# Designing a minibinder for the loops of a DUF2141 protein

How do you grip a surface made mostly of loops, where greasy side chains sit right beside charged ones? That is the problem posed by this site on a bacterial DUF2141 domain-containing protein. A binder has to shelter the hydrophobic groups without stranding charges or backbone atoms that would otherwise bond to water.

Our starting point is a 90-residue minibinder with three helices and a short tail. All structures and binding changes here come from computer predictions, not lab experiments.

Target sequence: MKDISILFMMYFIIISNAIFSQTKENENKNYGTLIILITGLENNNGEVQMGLFNSAESYKGKKPKYLGAIMKVSNQKVEWKLENIPFGDYAIKAFHDENSNNEIDTNFLGIPTEKYGFSNNDRSLFGPPSYEDAKFKFNSVEMKTEIILK

Starting binder: MPEDIFEILKEILEDEVREDVDELREKIAETKDEKTREKLEKRLIRLIARAEKNFKELDELFEEVKEGGDPNDEAVLKAIREFLKDWYNF

This is the structural model for those sequences.
Amino acid sequence: MKDISILFMMYFIIISNAIFSQTKENENKNYGTLIILITGLENNNGEVQMGLFNSAESYKGKKPKYLGAIMKVSNQKVEWKLENIPFGDYAIKAFHDENSNNEIDTNFLGIPTEKYGFSNNDRSLFGPPSYEDAKFKFNSVEMKTEIILK
Amino acid sequence: MPEDIFEILKEILEDEVREDVDELREKIAETKDEKTREKLEKRLIRLIARAEKNFKELDELFEEVKEGGDPNDEAVLKAIREFLKDWYNF
């Protein structure tokens, strides 16, 4: 009787550990670390404001961005490290808020005078890329991508 | 004068497209890796297609402003700024 009870307890422990390990492994398969490097800056003034978007609606401003950050510039660059990001499709928008006024400055026509950029480094003065053009697939344990502001 | 403002905007945007196209073509010419060069060529095609679409939308905006009456410079600037605000929504 005692030996049978010990065997059942050890069996449940072994099964529970196996189930836990399998569940944790499956979670790791579905997400990773996304590292976003912002370059093309001419100075260290102000901050870079960045958005990570996971749908066309959020990219168009009809829904909130998935994640956002405001980071100080150092050595004319910014690095945004995002851990535990689910695999999927994303787009990135960023601009250099040189004077810390929380908006992209424009000239009298409404054309930006501060640097900005999008994922896939498509140029943007004649209009932003669509979500489909800016979109990239994130499907690895670690991915690094660069956004060059212009 | 309202058409002058649209022409100034179009010239600025056309110059930027030309610069972006030239920069990308130069990068393509310098790239020896075939896989990387093919990605850049696809990017160039998308850039040109996007430019064509956006210039068409700008022309449509101008025609819409003209159909709304006799626009003055303030009305044209307001329409351009509202249009570009959607472009540069961060």

Each design is made from, and compared with, the best one so far, which we call the reference. Mutations are always in the binder, and any residue numbered above 90 belongs to the target.

## Helix 1 and the loop around target L125

The first design changes V to A at position 21 and L to W at position 24, two helix 1 residues with no lasting hold on the target. If we can afford only mutations that improve binding, does this pair qualify? It does: predicted binding goes up, and this becomes the reference.

W24 lies against D122 and hydrogen-bonds to the backbone of R123, while A21 just grazes L125. Binder K27 also gains a salt bridge to D122. Tryptophan's broad ring and NH donor plausibly suit this polar edge, though the two mutations share the credit.

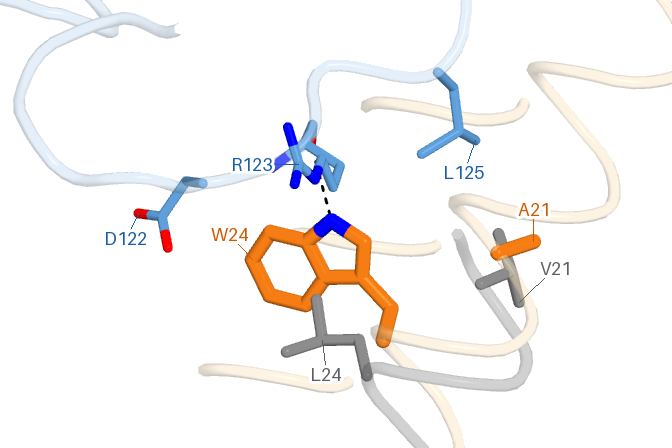
L to W at 24 and V to A at 21 near target D122, R123 and L125, with old side chains gray, new ones orange and target residues blue. In every panel, a dashed line is a polar contact in that particular model; some don't hold up in repeat predictions, and the text doesn't count them.

Binder V17 now touches L125, and W87 in the tail covers F126, G127 and P128. Does changing V to F at position 17 and W to L at position 87 compromise binding? Yes, the prediction is weaker. Both replacements keep the same partners, so the contacts offer little explanation. Leucine may cover the loop less fully, or phenylalanine may crowd its spot.

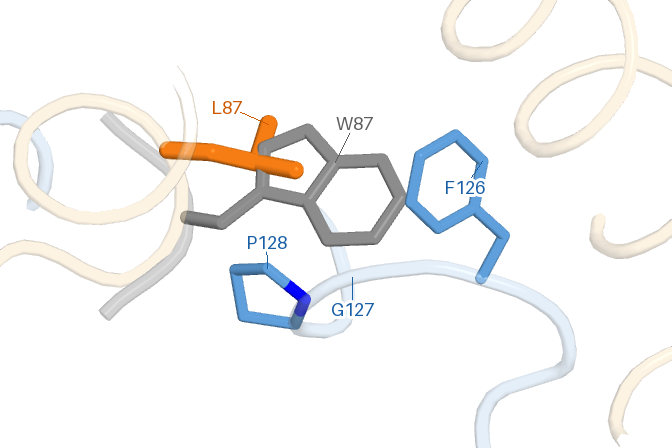
W to L at 87, with target F126, G127 and P128.

Next come D to N at position 20, which rests against R123 and L125, and K to Y at position 27, the salt-bridge partner of D122. Better, worse or a tie? Far worse, as modelled. N20 hydrogen-bonds to the L125 backbone but leaves R123, and Y27 finds no stable partner. Removing two charges that complement the target is a likely cause.

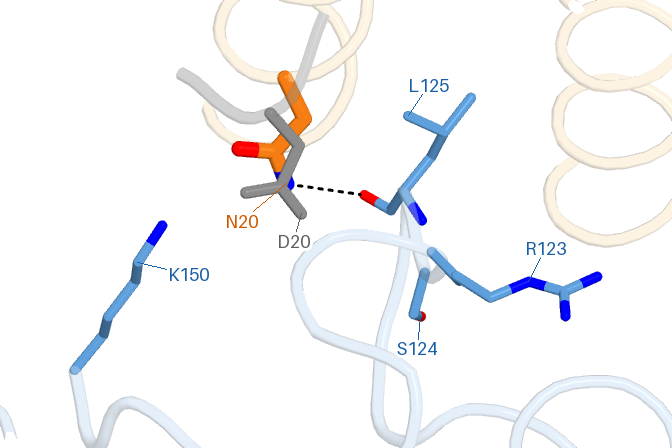
D to N at 20, with target R123, S124, L125 and K150.

Now pair D to N at position 20 with N to E at position 89. The tail's N89 hydrogen-bonds to the backbone of target K60 and, through its own backbone, to K93. Weaker or stronger? Much weaker in the prediction. E89 keeps only the K93 bond, and N20 again leaves R123. The shared loss of D20 is suspicious, but neither design isolates it.

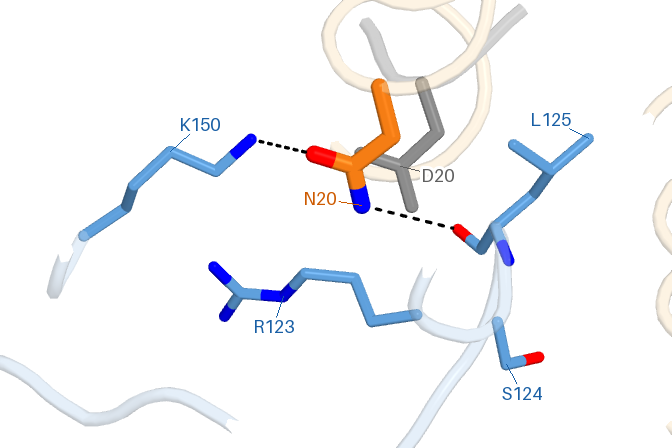
D to N at 20, with target R123, S124, L125 and K150.

## Helix 2, the tail and the loop around target F108

In helix 2, L47 sits against target S124 and L125. Does L to N at position 47 earn a place by improving binding? No, computed binding falls sharply. N47 still reaches L125 but loses S124, and the salt bridges from binder K27 to D122 and binder R43 to D133 disappear. A polar amide is probably a poor neighbor for the target's leucine.

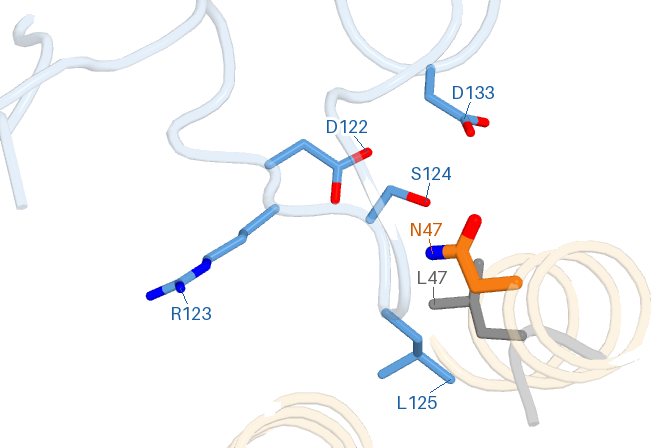
L to N at 47, with target D122, R123, S124, L125 and D133.

Back in helix 1, L9 contacts L109, and A21 brushes L125. Is binding harmed by L to E at position 9 together with A to E at position 21? Yes, severely, according to the model. E9 actually reaches more of the target, touching N107, F108 and L109 and hydrogen-bonding to the backbone of the latter two. E21 still only skims L125. Placing charges beside leucines may cost more than those bonds repay.

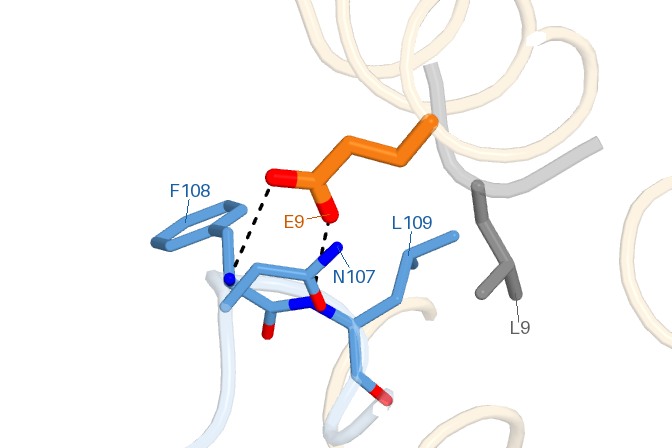
L to E at 9, with target N107, F108 and L109, and the old binder laid onto the new pose.

The tail's Y88 nestles against P112, Y116 and P128, while N89 bonds to target K60 and K93. How would you rate Y to M at position 88 plus N to G at position 89: better, worse or level? The prediction is far worse. M88 keeps the tyrosine's partners and adds G127, while G89 loses the bond to K60. Two flexible replacements may leave the tail too loose.

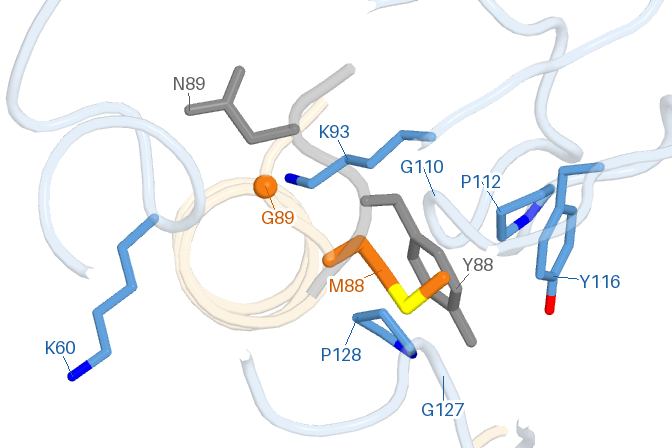
Y to M at 88 and N to G at 89, with target K60, K93, G110, P112, Y116, G127 and P128.

Binder A51 in helix 2 lightly touches L125 and F126, and L77 in helix 3 leans on F108. With A to H at position 51 and L to I at position 77, is binding weaker or stronger? It is predicted to be weaker. Both keep their partners, but binder W24 loses its bond to R123, and binder K27 and R43 lose salt bridges. A bulky histidine might nudge the loop aside, though the isoleucine could also be responsible.

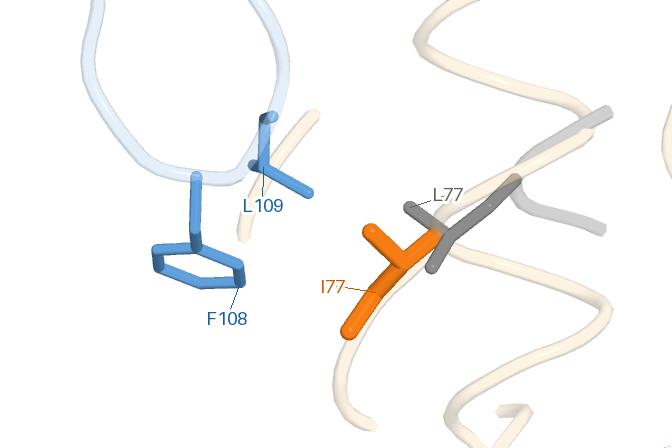
L to I at 77, with target F108 and L109.

Here is Y to M at position 88 alone, replacing the ring that meets P112, Y116 and P128. Does it make the cut as an improvement? It doesn't; predicted binding drops a long way. M88 keeps P112 but trades Y116 and P128 for F126 and G127. Aromatic rings stack well against prolines and other rings, and a methionine chain probably cannot reproduce that fit.

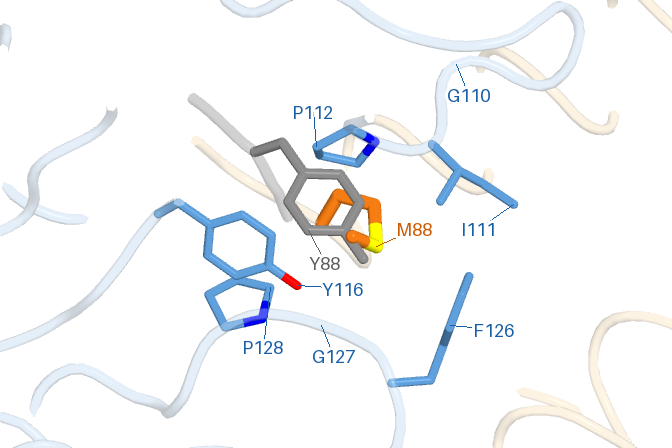
Y to M at 88, with target G110, I111, P112, Y116, F126, G127 and P128.

## Aromatic contacts with target F126 and D122

Binder F55, in helix 2, meets the ring of F126. Does F to H at position 55 compromise binding? Yes, the modelled loss is large. H55 still touches F126, but the links from binder W24 to R123 and binder K27 to D122 vanish. The smaller, more polar ring likely shelters F126 less well.

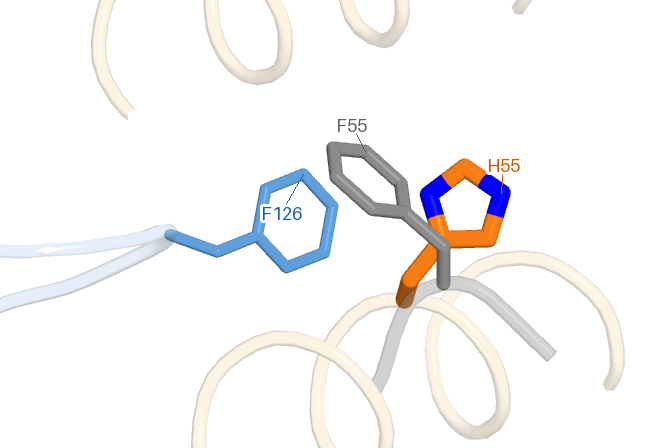
F to H at 55, with target F126.

Take that same F126 contact and change F to W at position 55, adding N to W at position 89, the tail's link to target K60 and K93. Better, worse or tied? Far worse, by prediction. The model cannot place this binder reliably, so there are no new contacts to interpret. Either tryptophan might simply be too large.

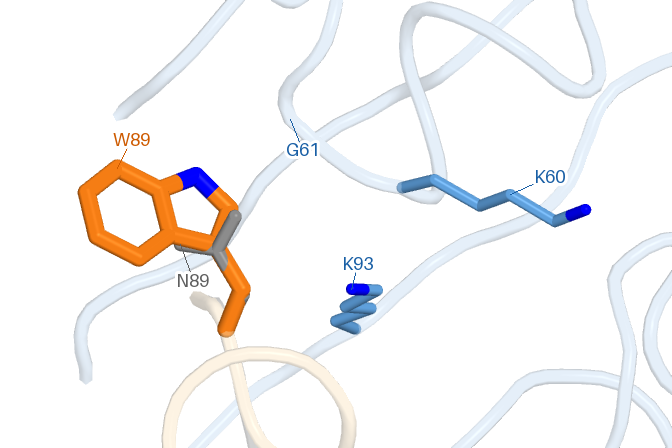
N to W at 89, with target K60, G61 and K93.

Another design combines F to Y at position 55, beside F126, with R to K at position 81, where the helix 3 arginine hydrogen-bonds to the F108 backbone. Stronger or weaker? Computed binding is much weaker. Y55 stays on F126, but K81 loses the bond and only brushes F108 and L109. Lysine's shorter reach or a poorly accommodated tyrosine hydroxyl could each explain it.

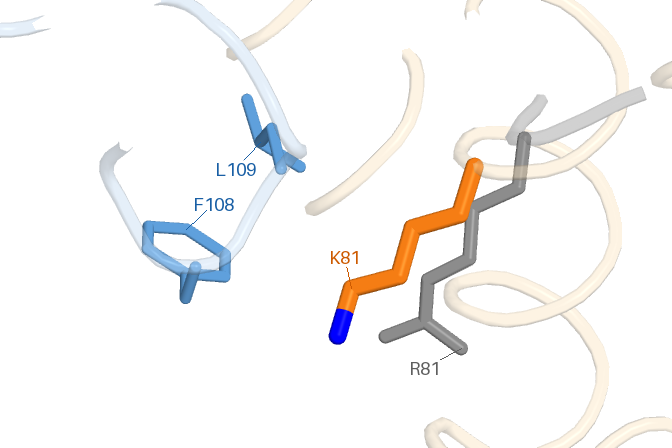
R to K at 81, with target F108 and L109.

W24 lies on D122 and bonds to R123, whereas I45 in helix 2 makes no regular contact with the target. Would W to F at position 24 and I to A at position 45 pass as an upgrade? No, predicted binding falls steeply. Neither replacement engages the target, and binder K27 loses its salt bridge. Phenylalanine lacks tryptophan's NH donor, a likely factor, although trimming I45 might also unsettle the binder.

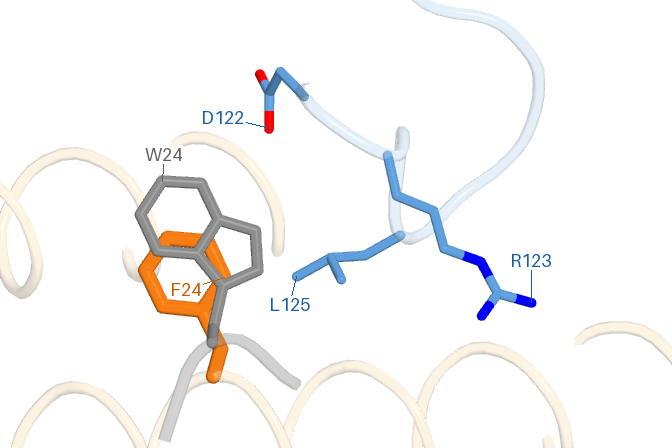
W to F at 24, with target D122, R123 and L125.

## Around target L125 and R123

Helix 1 touches L125 through V17. Does V to M at position 17 hurt binding? It doesn't; the model predicts stronger binding, and this design becomes the reference. M17 keeps the L125 contact, and binder A51 now settles against L125 too. The contacts change little, but a longer, flexible side chain may fill this space more snugly, and methionine generally suits helices better than valine does.

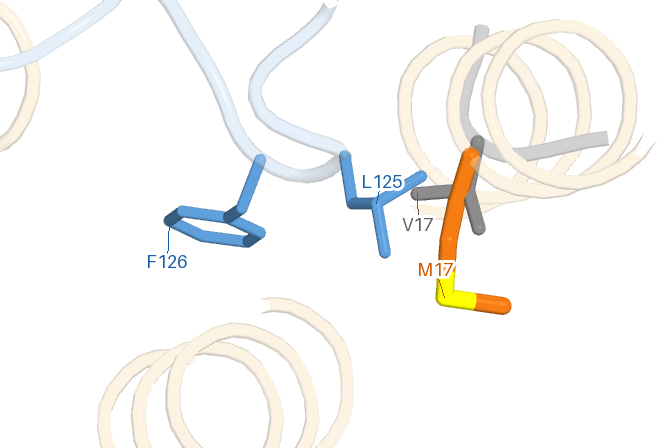
V to M at 17, with target L125 and F126.

In this reference, L47 rests on S124 and L125, and L84 in helix 3 skims L109 and I111. Where do L to N at position 47 and L to M at position 84 land: ahead, behind or level? Far behind, in the prediction. N47 hydrogen-bonds to S124 and stays by L125, and M84 meets G110. However, binder D20 loses its salt bridge to R123 and its bond to the L125 backbone. The polar residue at 47 is again a suspect, though it is not the only change.

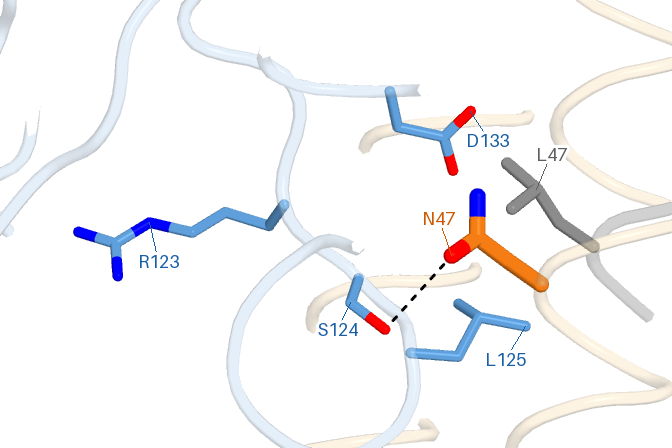
L to N at 47, with target R123, S124, L125 and D133.

Helix 2 carries R43, which forms a salt bridge with D122. Is the binder weaker or stronger with R to M at position 43? It is expected to be far weaker. M43 lies against R123 instead, and binder D20 loses its hold on that arginine. This acidic spot seems to need a positive partner, and losing one may disturb the neighboring charge pair.

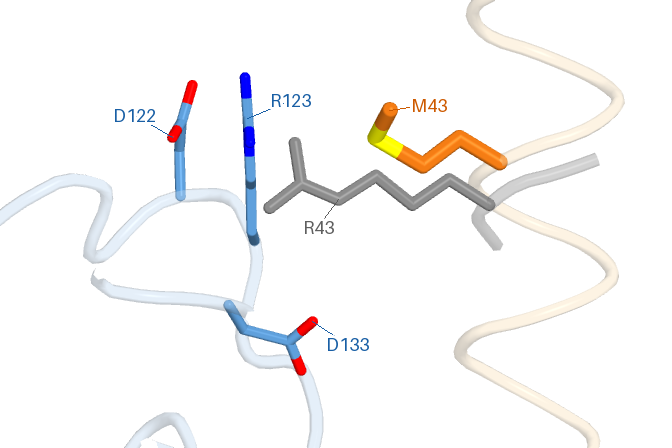
R to M at 43, with target D122, R123 and D133.

## The tail and helix 2 around the 124–128 loop

With M17 in place, Y88 still contacts P112, Y116 and P128. Does Y to M at position 88 qualify as a gain here? No, predicted binding is much poorer, and the model finds no trustworthy arrangement of the complex. That leaves no contacts to read, but it fits the idea that the ring helps seat the tail.

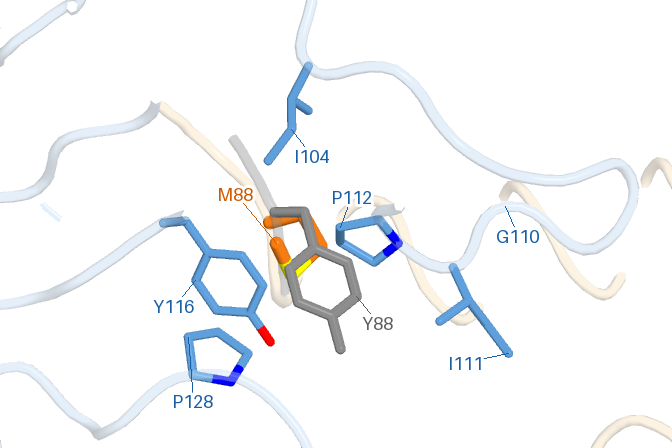
Y to M at 88, with target I104, G110, I111, P112, Y116 and P128.

Next door, W87 spans F126, G127 and P128. Is binding compromised by W to I at position 87? Yes, heavily, as computed. I87 loses F126 and only grazes the other two, and binder F83 also leaves F126. A broad ring probably covers this stretch better than either isoleucine or the leucine tried earlier.

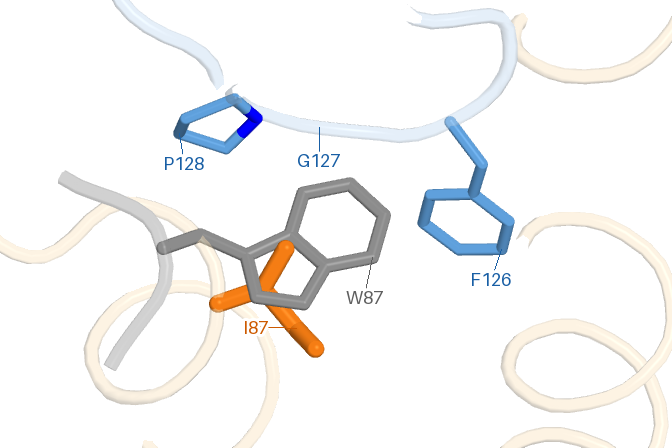
W to I at 87, with target F126, G127 and P128.

What about L to N at position 47 alone on this reference, where the leucine meets S124 and L125: better, worse or a tie? The prediction is far worse. N47 stays by L125 and hydrogen-bonds to D133, but binder A51 loses L125 and binder D20 loses its bond to that residue's backbone. Whatever polar partner asparagine finds, it apparently cannot replace leucine's hydrophobic packing.

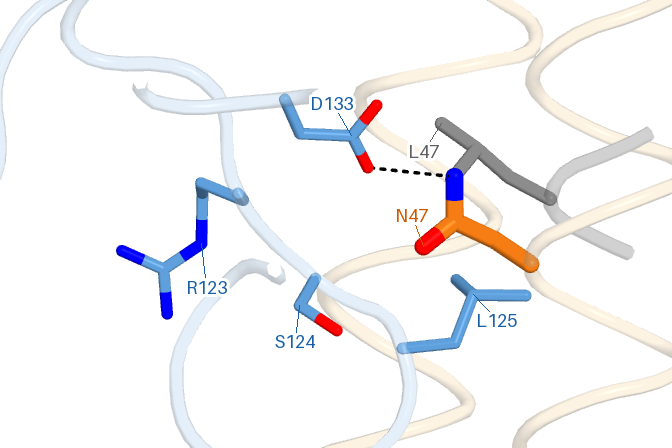
L to N at 47, with target R123, S124, L125 and D133.

## The interface as a whole

The best design carries V to M at position 17, V to A at position 21 and L to W at position 24, all in helix 1. Its predicted binding is far better than the starting binder's, and its interface is modelled with confidence.

Final binder: MPEDIFEILKEILEDEMREDADEWREKIAETKDEKTREKLEKRLIRLIARAEKNFKELDELFEEVKEGGDPNDEAVLKAIREFLKDWYNF

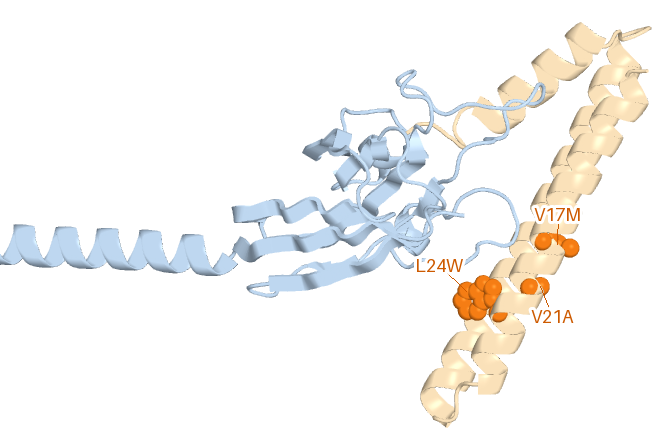
The final complex, with the target pale blue, the binder pale orange and side chains that differ from the start as orange spheres.

The predictions favor a hydrophobic cradle for target L125 and F126. Binder M17, L44, L47, I48 and A51 surround the leucine, while L13, F55, F83 and W87 help cover the phenylalanine. Single mutations support methionine over valine at 17, leucine over asparagine at 47 and phenylalanine over histidine at 55.

At the polar edge, they favor complementary charges, most clearly binder R43 against D122. Binder K27 on D122, D20 on R123 and W24, with its hydrogen bond to the R123 backbone, also look useful, but were only changed alongside other residues. The same caveat applies to binder L9 and R81, which hold the loop around F108.

In the tail, the predictions favor the large rings of W87 and Y88 against the target's prolines and aromatics. Binder N89 adds hydrogen bonds, and F90, never mutated, sits among target F95, I104, Y116 and F118. The models argue against putting polar groups in the cradle, swapping W87 or Y88 for non-aromatic chains, or removing the charge at 43, even when the replacement makes new contacts.